Biochemist: The target is a GIY-YIG domain-containing protein from Rhizobiaceae: MAGYVYIVTNHKRGTLYIGVTSDLERRIFEHREGSTPGFASKYGCNRLVWYEEHLQIGTAIQREKSLKRWYREWKIELIEKMNPDWRDLYFQLW

The starting design is an 82-residue minibinder: PAFLRAALREVIALHEAHQALGGNASPEAVRAYKARLGEIFYRAYQRIVDTDPELARRLHRPAYHFKRTGTLTAVERFLRSL

Where do they meet?

Structural biologist: Binder helices 2 and 3 cover the target's aromatic F29, Y90, F91 and terminal W94, along with charged neighbours including D23, E25, R32, E33 and R87. All structures and binding outcomes here are computational predictions for each variant's interface, not measurements.

Biochemist: What happens with G38->I and Y42->E in binder helix 2?

Structural biologist: The variant ranks lower. Y42 lies against target R87, D88 and F91, while G38 grazes F91. The variant cannot be placed reliably, but glutamate may be a poor substitute for a ring beside acidic D88.

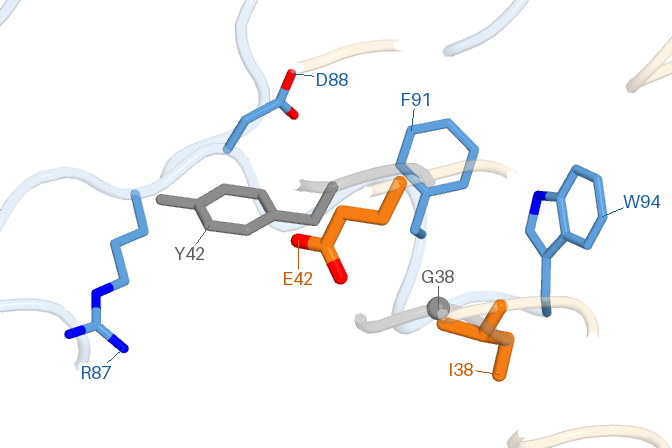
Y42->E and G38->I near target R87, D88 and F91, with old side chains gray, new ones orange and target residues blue. In every panel, a dashed line is a polar contact in that particular model; the text follows the consensus of the predictions, so the two can differ.

Biochemist: And F41->N with Y42->T?

Structural biologist: Predicted binding is far weaker. Both original rings touch target F91, which small polar side chains probably cover poorly, though no dependable arrangement emerges.

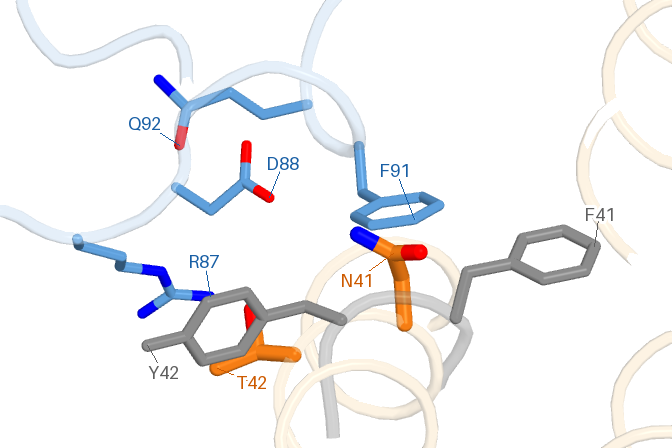
F41->N and Y42->T overlaid on the baseline pose, near target R87 and F91.

Biochemist: What about G38->R, Y42->W, Y45->W and Y64->N?

Structural biologist: Predicted affinity falls sharply. Binder Y42 and Y45 normally meet target F91, and Y64 on helix 3 rests against target E25, R26 and F29. With four mutations and an uncertain placement, I cannot single out a cause.

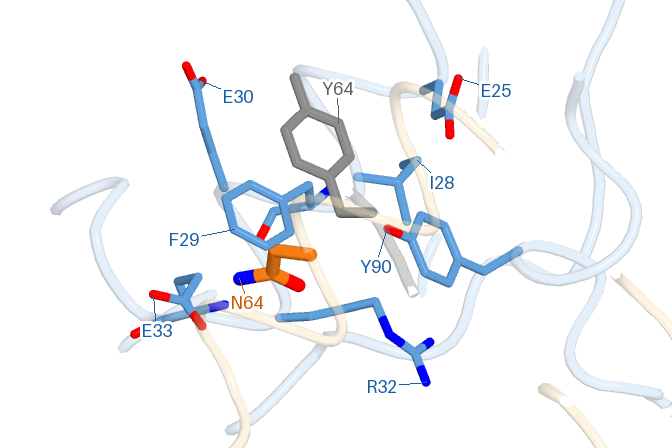
Y64->N overlaid on the baseline pose, near target E25 and F29.

Biochemist: How do H60->F and A63->K fare in helix 3?

Structural biologist: They are predicted to be helpful and join the baseline. F60 trades histidine's hydrogen bond to target R32 for broader packing against I28, F29, R32, Y90 and F91. Where alanine hardly reaches the target, K63 forms a salt bridge with E25, hydrogen-bonds to the Y90 and L93 backbone, and lies along the aromatics. Lysine's long, amine-tipped chain seems suited to that mixture. Some contacts elsewhere disappear, and neither mutation earns sole credit.

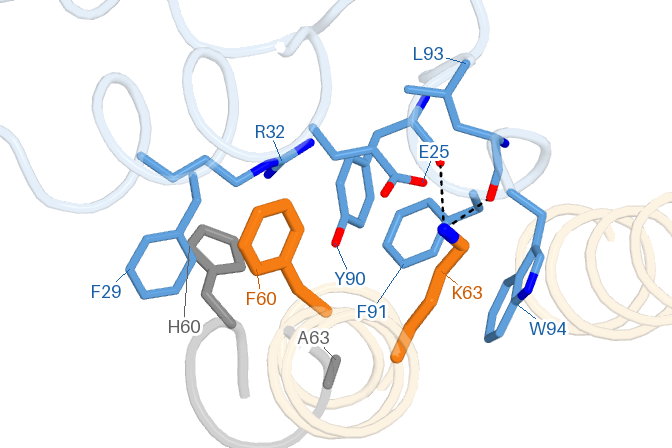
H60->F and A63->K among target E25, F29, R32, Y90 and F91.

Biochemist: Then Q46->E and K67->A?

Structural biologist: Predicted affinity rises, and both are kept. Position 46 loses a marginal contact with target R87. A67 gives up lysine's bridge to target E25 but still touches W94, perhaps easing competition with binder K63. Binder K34, E39 and F41 recover contacts, while Y42 loses some.

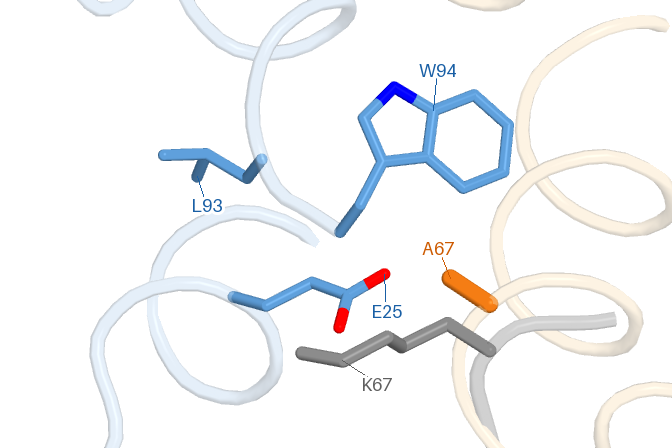
K67->A beside target E25, L93 and W94.

Biochemist: What do F41->V and Y64->H do?

Structural biologist: They rank far lower. Baseline F41 touches target F91 and W94, and Y64 covers target F29. Shrinking both may loosen both helices' grip, but the new geometry is uncertain.

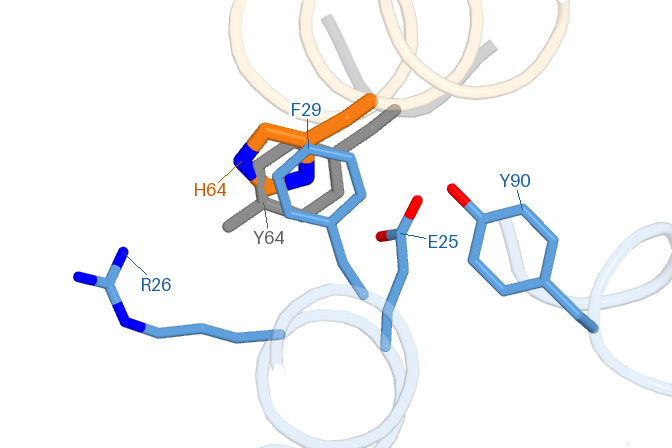
Y64->H overlaid on the baseline pose, near target E25, R26 and F29.

Biochemist: And F60->Y with Y64->W?

Structural biologist: That pair is predicted to be very harmful. Y60 gains a hydrogen bond to target D88 but leaves F29; W64 gains a backbone hydrogen bond with target Y90 but leaves R26. The added bonds apparently cannot make up for the altered packing.

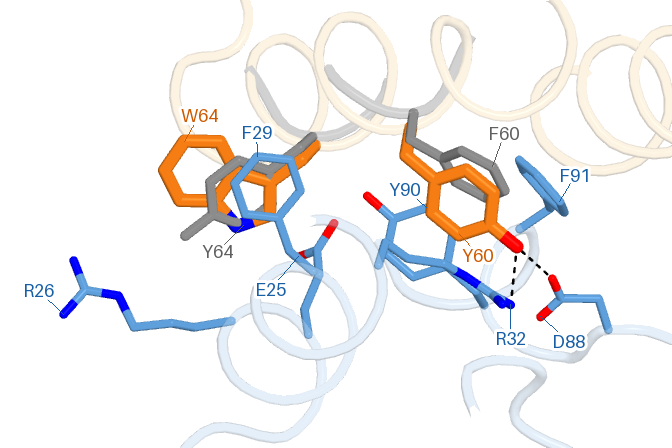
F60->Y and Y64->W near target R26, F29, D88 and Y90.

Biochemist: What about E39->V and K63->M?

Structural biologist: Predicted binding weakens greatly. The complex is unresolved, but neither neutral replacement can keep the salt bridges from binder E39 and K63 to target R87 and E25. Methionine also lacks the amine that bonds to the target backbone.

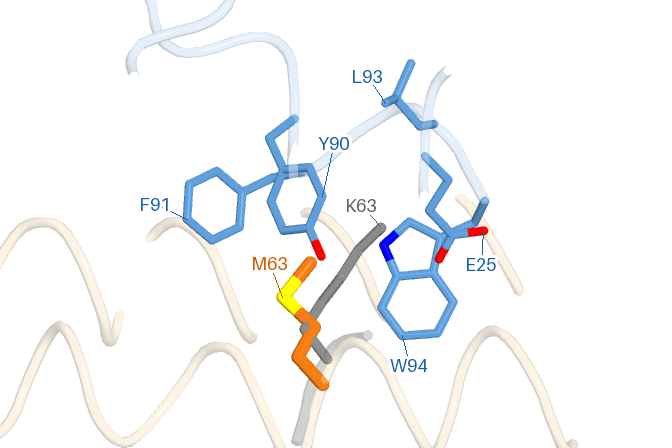
K63->M near target E25, Y90 and L93.

Biochemist: Suppose P1->H, P62->A, K63->E and A67->K come together?

Structural biologist: The variant ranks lower. Positions 1 and 62 make no lasting target contact. E63 hydrogen-bonds to target Y90 but loses E25, L93 and W94. K67 takes over bonding to the target backbone, apparently without fully compensating.

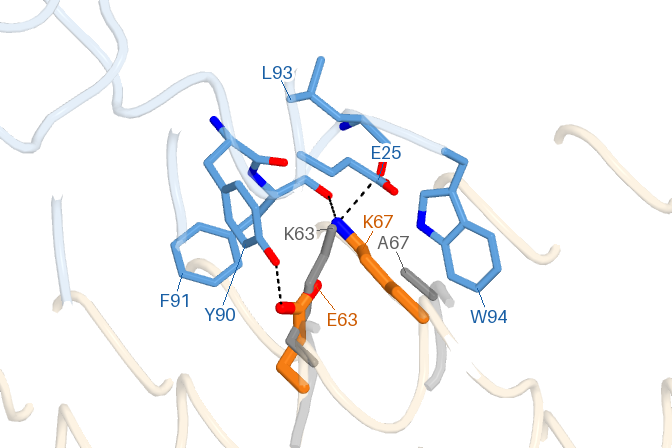
K63->E and A67->K near target E25, Y90, L93 and W94.

Biochemist: And Y42->V, Y45->K, R61->L and K63->M?

Structural biologist: Predicted affinity drops steeply. These remove two rings from beside target F91 and the charges that pair with target E33 and E25. Any of those losses could matter, and no trustworthy placement remains to inspect.

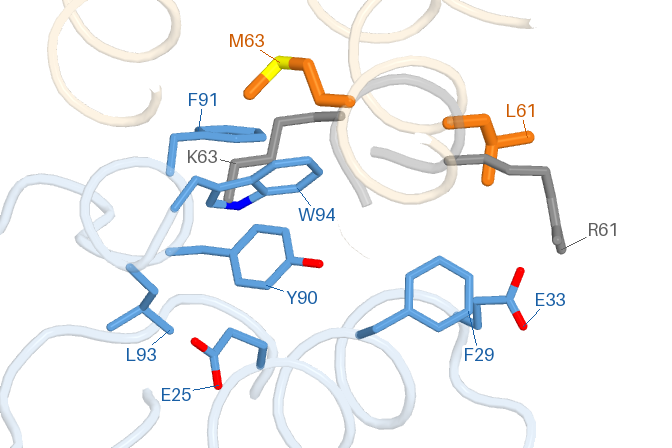
K63->M and R61->L near target E25, F29 and E33.

Biochemist: What comes of K34->W with G38->I?

Structural biologist: It ranks much lower. Binder K34 holds target W94 through packing and a backbone hydrogen bond, with G38 close by. Added bulk may crowd the target's tail, although the variant's position is unclear.

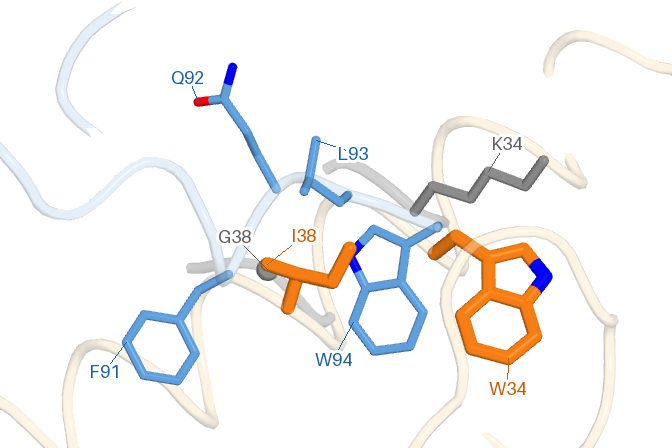
G38->I and K34->W overlaid on the baseline pose, near target F91 and W94.

Biochemist: How about L37->W, Y42->L, K63->W and Y64->H?

Structural biologist: Predicted binding is much weaker. W37 still meets target W94, L42 meets F91, and H64 hydrogen-bonds to target E25 while leaving R26. W63 keeps the aromatic neighbours but loses lysine's polar bonds, suggesting packing alone is insufficient there.

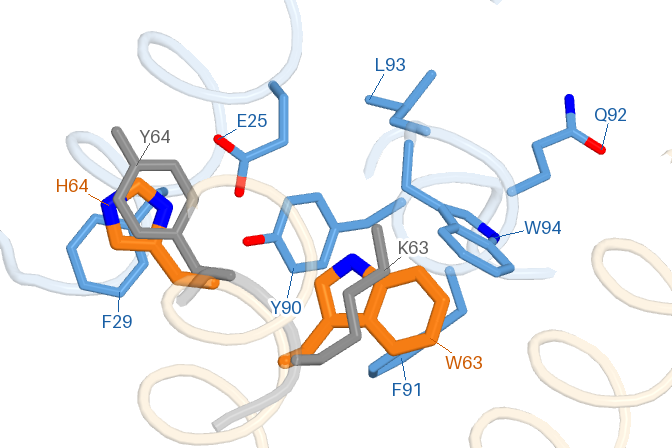
K63->W and Y64->H among target E25, F29, Y90 and W94.

Biochemist: What if K63->A and A67->K restore those starting residues?

Structural biologist: The swap is predicted to be strongly harmful. K67 bridges to target E25 and bonds to the L93 backbone, but A63 only brushes the aromatics, and the bond to the Y90 backbone goes. Lysine seems better placed at 63 than one turn along.

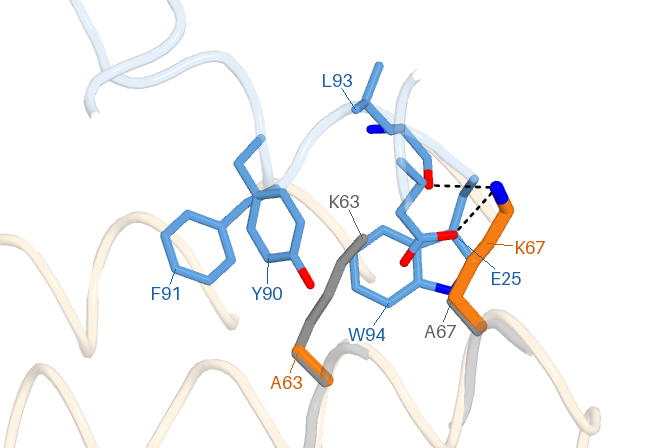
K63->A and A67->K near target E25, Y90 and L93.

Biochemist: And E39->D with F60->V?

Structural biologist: They are predicted to be harmless, ranking about level, so the baseline stays. Shorter D39 loses the bridge to target R87, and V60 retains only target F29 and R32. Neither that bridge nor a ring at 60 appears essential.

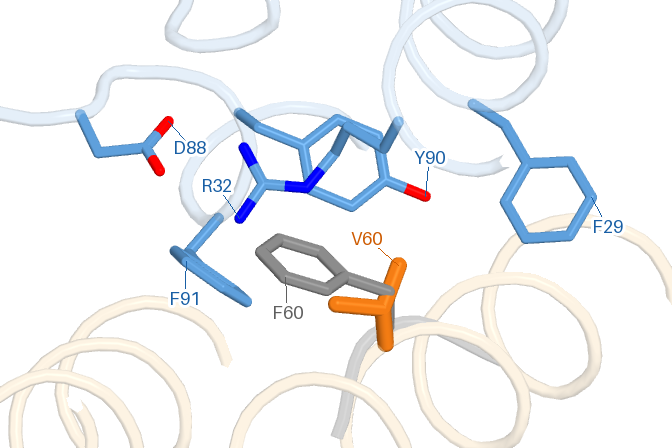
F60->V near target F29, R32, Y90 and F91.

Biochemist: What about K34->T, E39->Y, A67->G and R68->K?

Structural biologist: The variant ranks far lower. Baseline K34 and A67 touch target W94, E39 pairs with target R87, and R68 bridges target D23 and E25. Glycine might also destabilize helix 3, but without a credible complex the cause stays open.

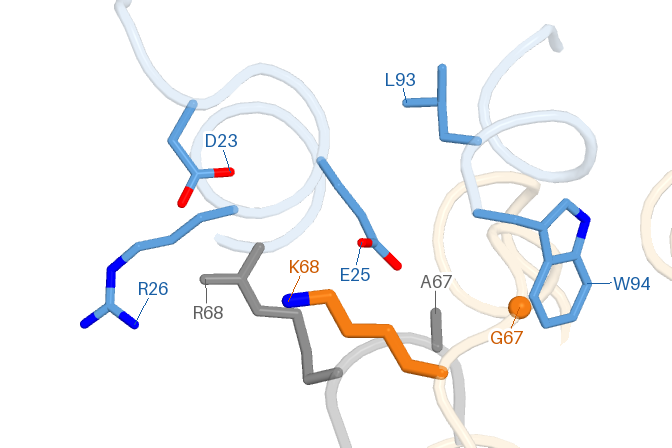
R68->K and A67->G overlaid on the baseline pose, near target D23, E25 and W94.

Biochemist: How do G38->L and A67->I compare?

Structural biologist: Predicted affinity falls a long way. L38 reaches target Q92, L93 and W94, and I67 adds target E25. However, binder K34 loses its hydrogen bond to W94, F41 its packing there, and E39 its salt bridge. The bulk may displace better contacts.

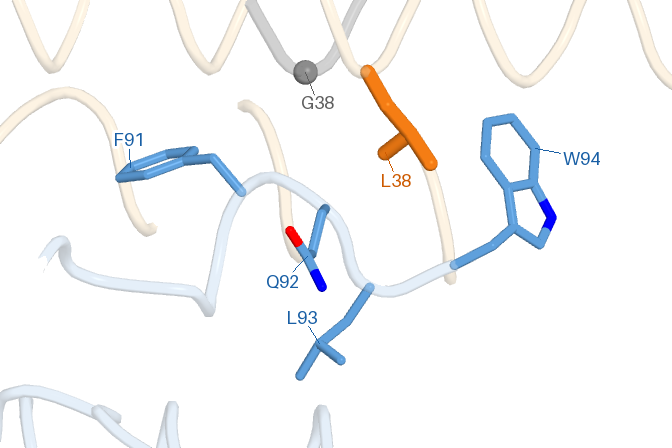
G38->L beside target Q92, L93 and W94.

Biochemist: And V11->I with P62->A?

Structural biologist: This variant ranks higher and becomes the baseline. Neither position steadily touches the target, so contacts do not explain it. Isoleucine might improve helix 1's packing, or removing proline might steady helix 3.

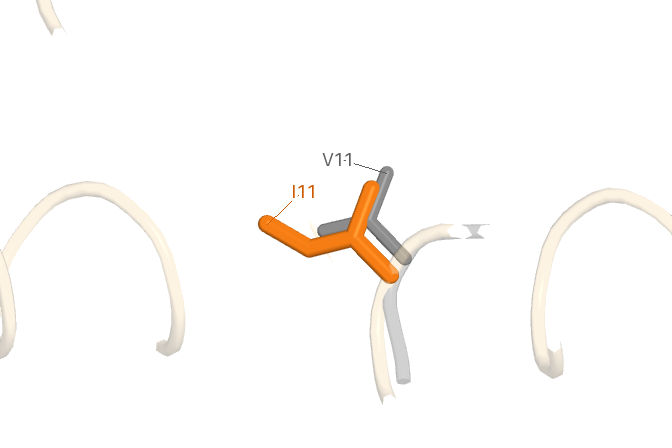
V11->I, with no target residue near enough to draw.

Biochemist: What follows from K34->V, Y64->V, F66->I and A67->H?

Structural biologist: Predicted binding is far weaker. Binder K34, F66 and A67 surround target W94, while Y64 covers target F29. The binder's orientation becomes unreliable; branched valine and isoleucine may suit both these surfaces and the helices poorly.

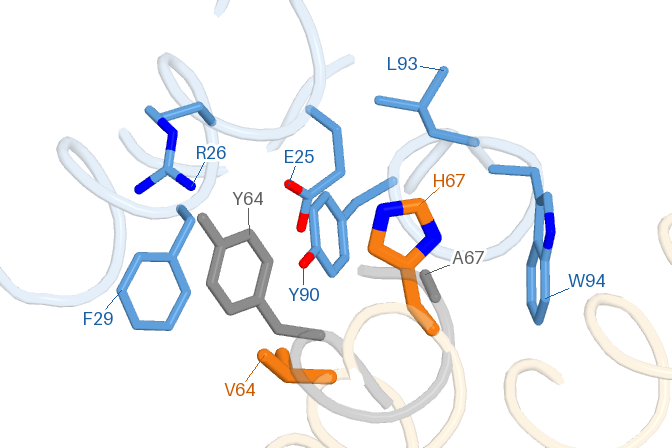
Y64->V and A67->H near target E25, F29 and W94.

Biochemist: And P1->H, V49->R, D50->T and F60->Q?

Structural biologist: Predicted affinity rises, and all four carry forward. Q60 gives up packing on target F29 and Y90 but hydrogen-bonds to R32 and E33, plausibly because an amide both accepts and donates. Positions 1 and 50 stay off the interface, while R49 approaches the like-charged target R47. No mutation's contribution is isolated.

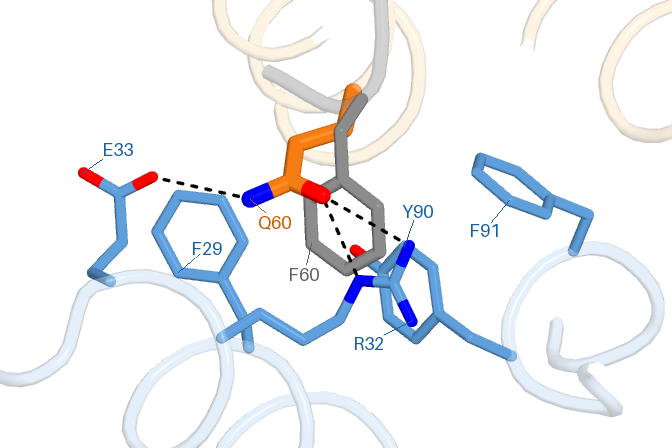
F60->Q near target R32, E33 and F91.

Biochemist: Which design is best overall?

Structural biologist: That last variant, which ranks far above the start and has a confidently predicted interface: HAFLRAALREIIALHEAHQALGGNASPEAVRAYKARLGEIFYRAYERIRTTDPELARRLQRAKYHFARTGTLTAVERFLRSL

It carries P1->H, V11->I, Q46->E, V49->R, D50->T, H60->Q, P62->A, A63->K and K67->A.

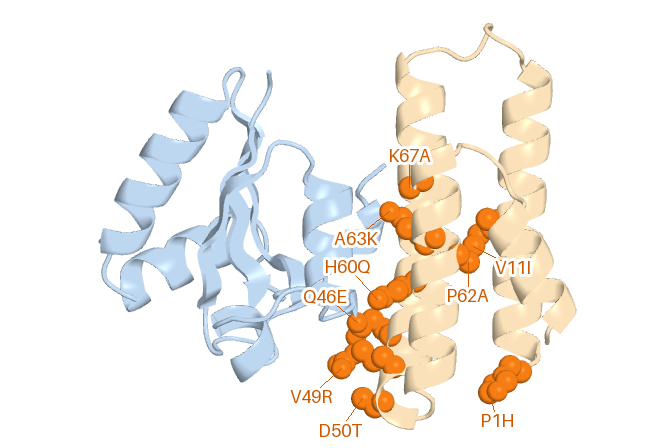
The final complex, with the target pale blue, the binder pale orange and side chains that differ from the start as orange spheres.

Biochemist: So what does this target want from a binder?

Structural biologist: The predictions favor aromatics at binder 41, 42 and 45 around target F91, tyrosine at 64 against target F29, and binder K34, L37 and F66 around target W94. They favor lysine at 63, bonding to the target's Y90 and L93 backbone, although its E25 bridge is absent from the final model. Arginines at 61 and 68 meet the target's acidic residues, while 60 accepts several side chains, with glutamine in the best design.

Because mutations come in groups, these preferences are inferences. Still, the predictions argue for keeping 38 and 67 small, and against stripping the rings around target F91, replacing binder Y64, or moving the lysine away from 63.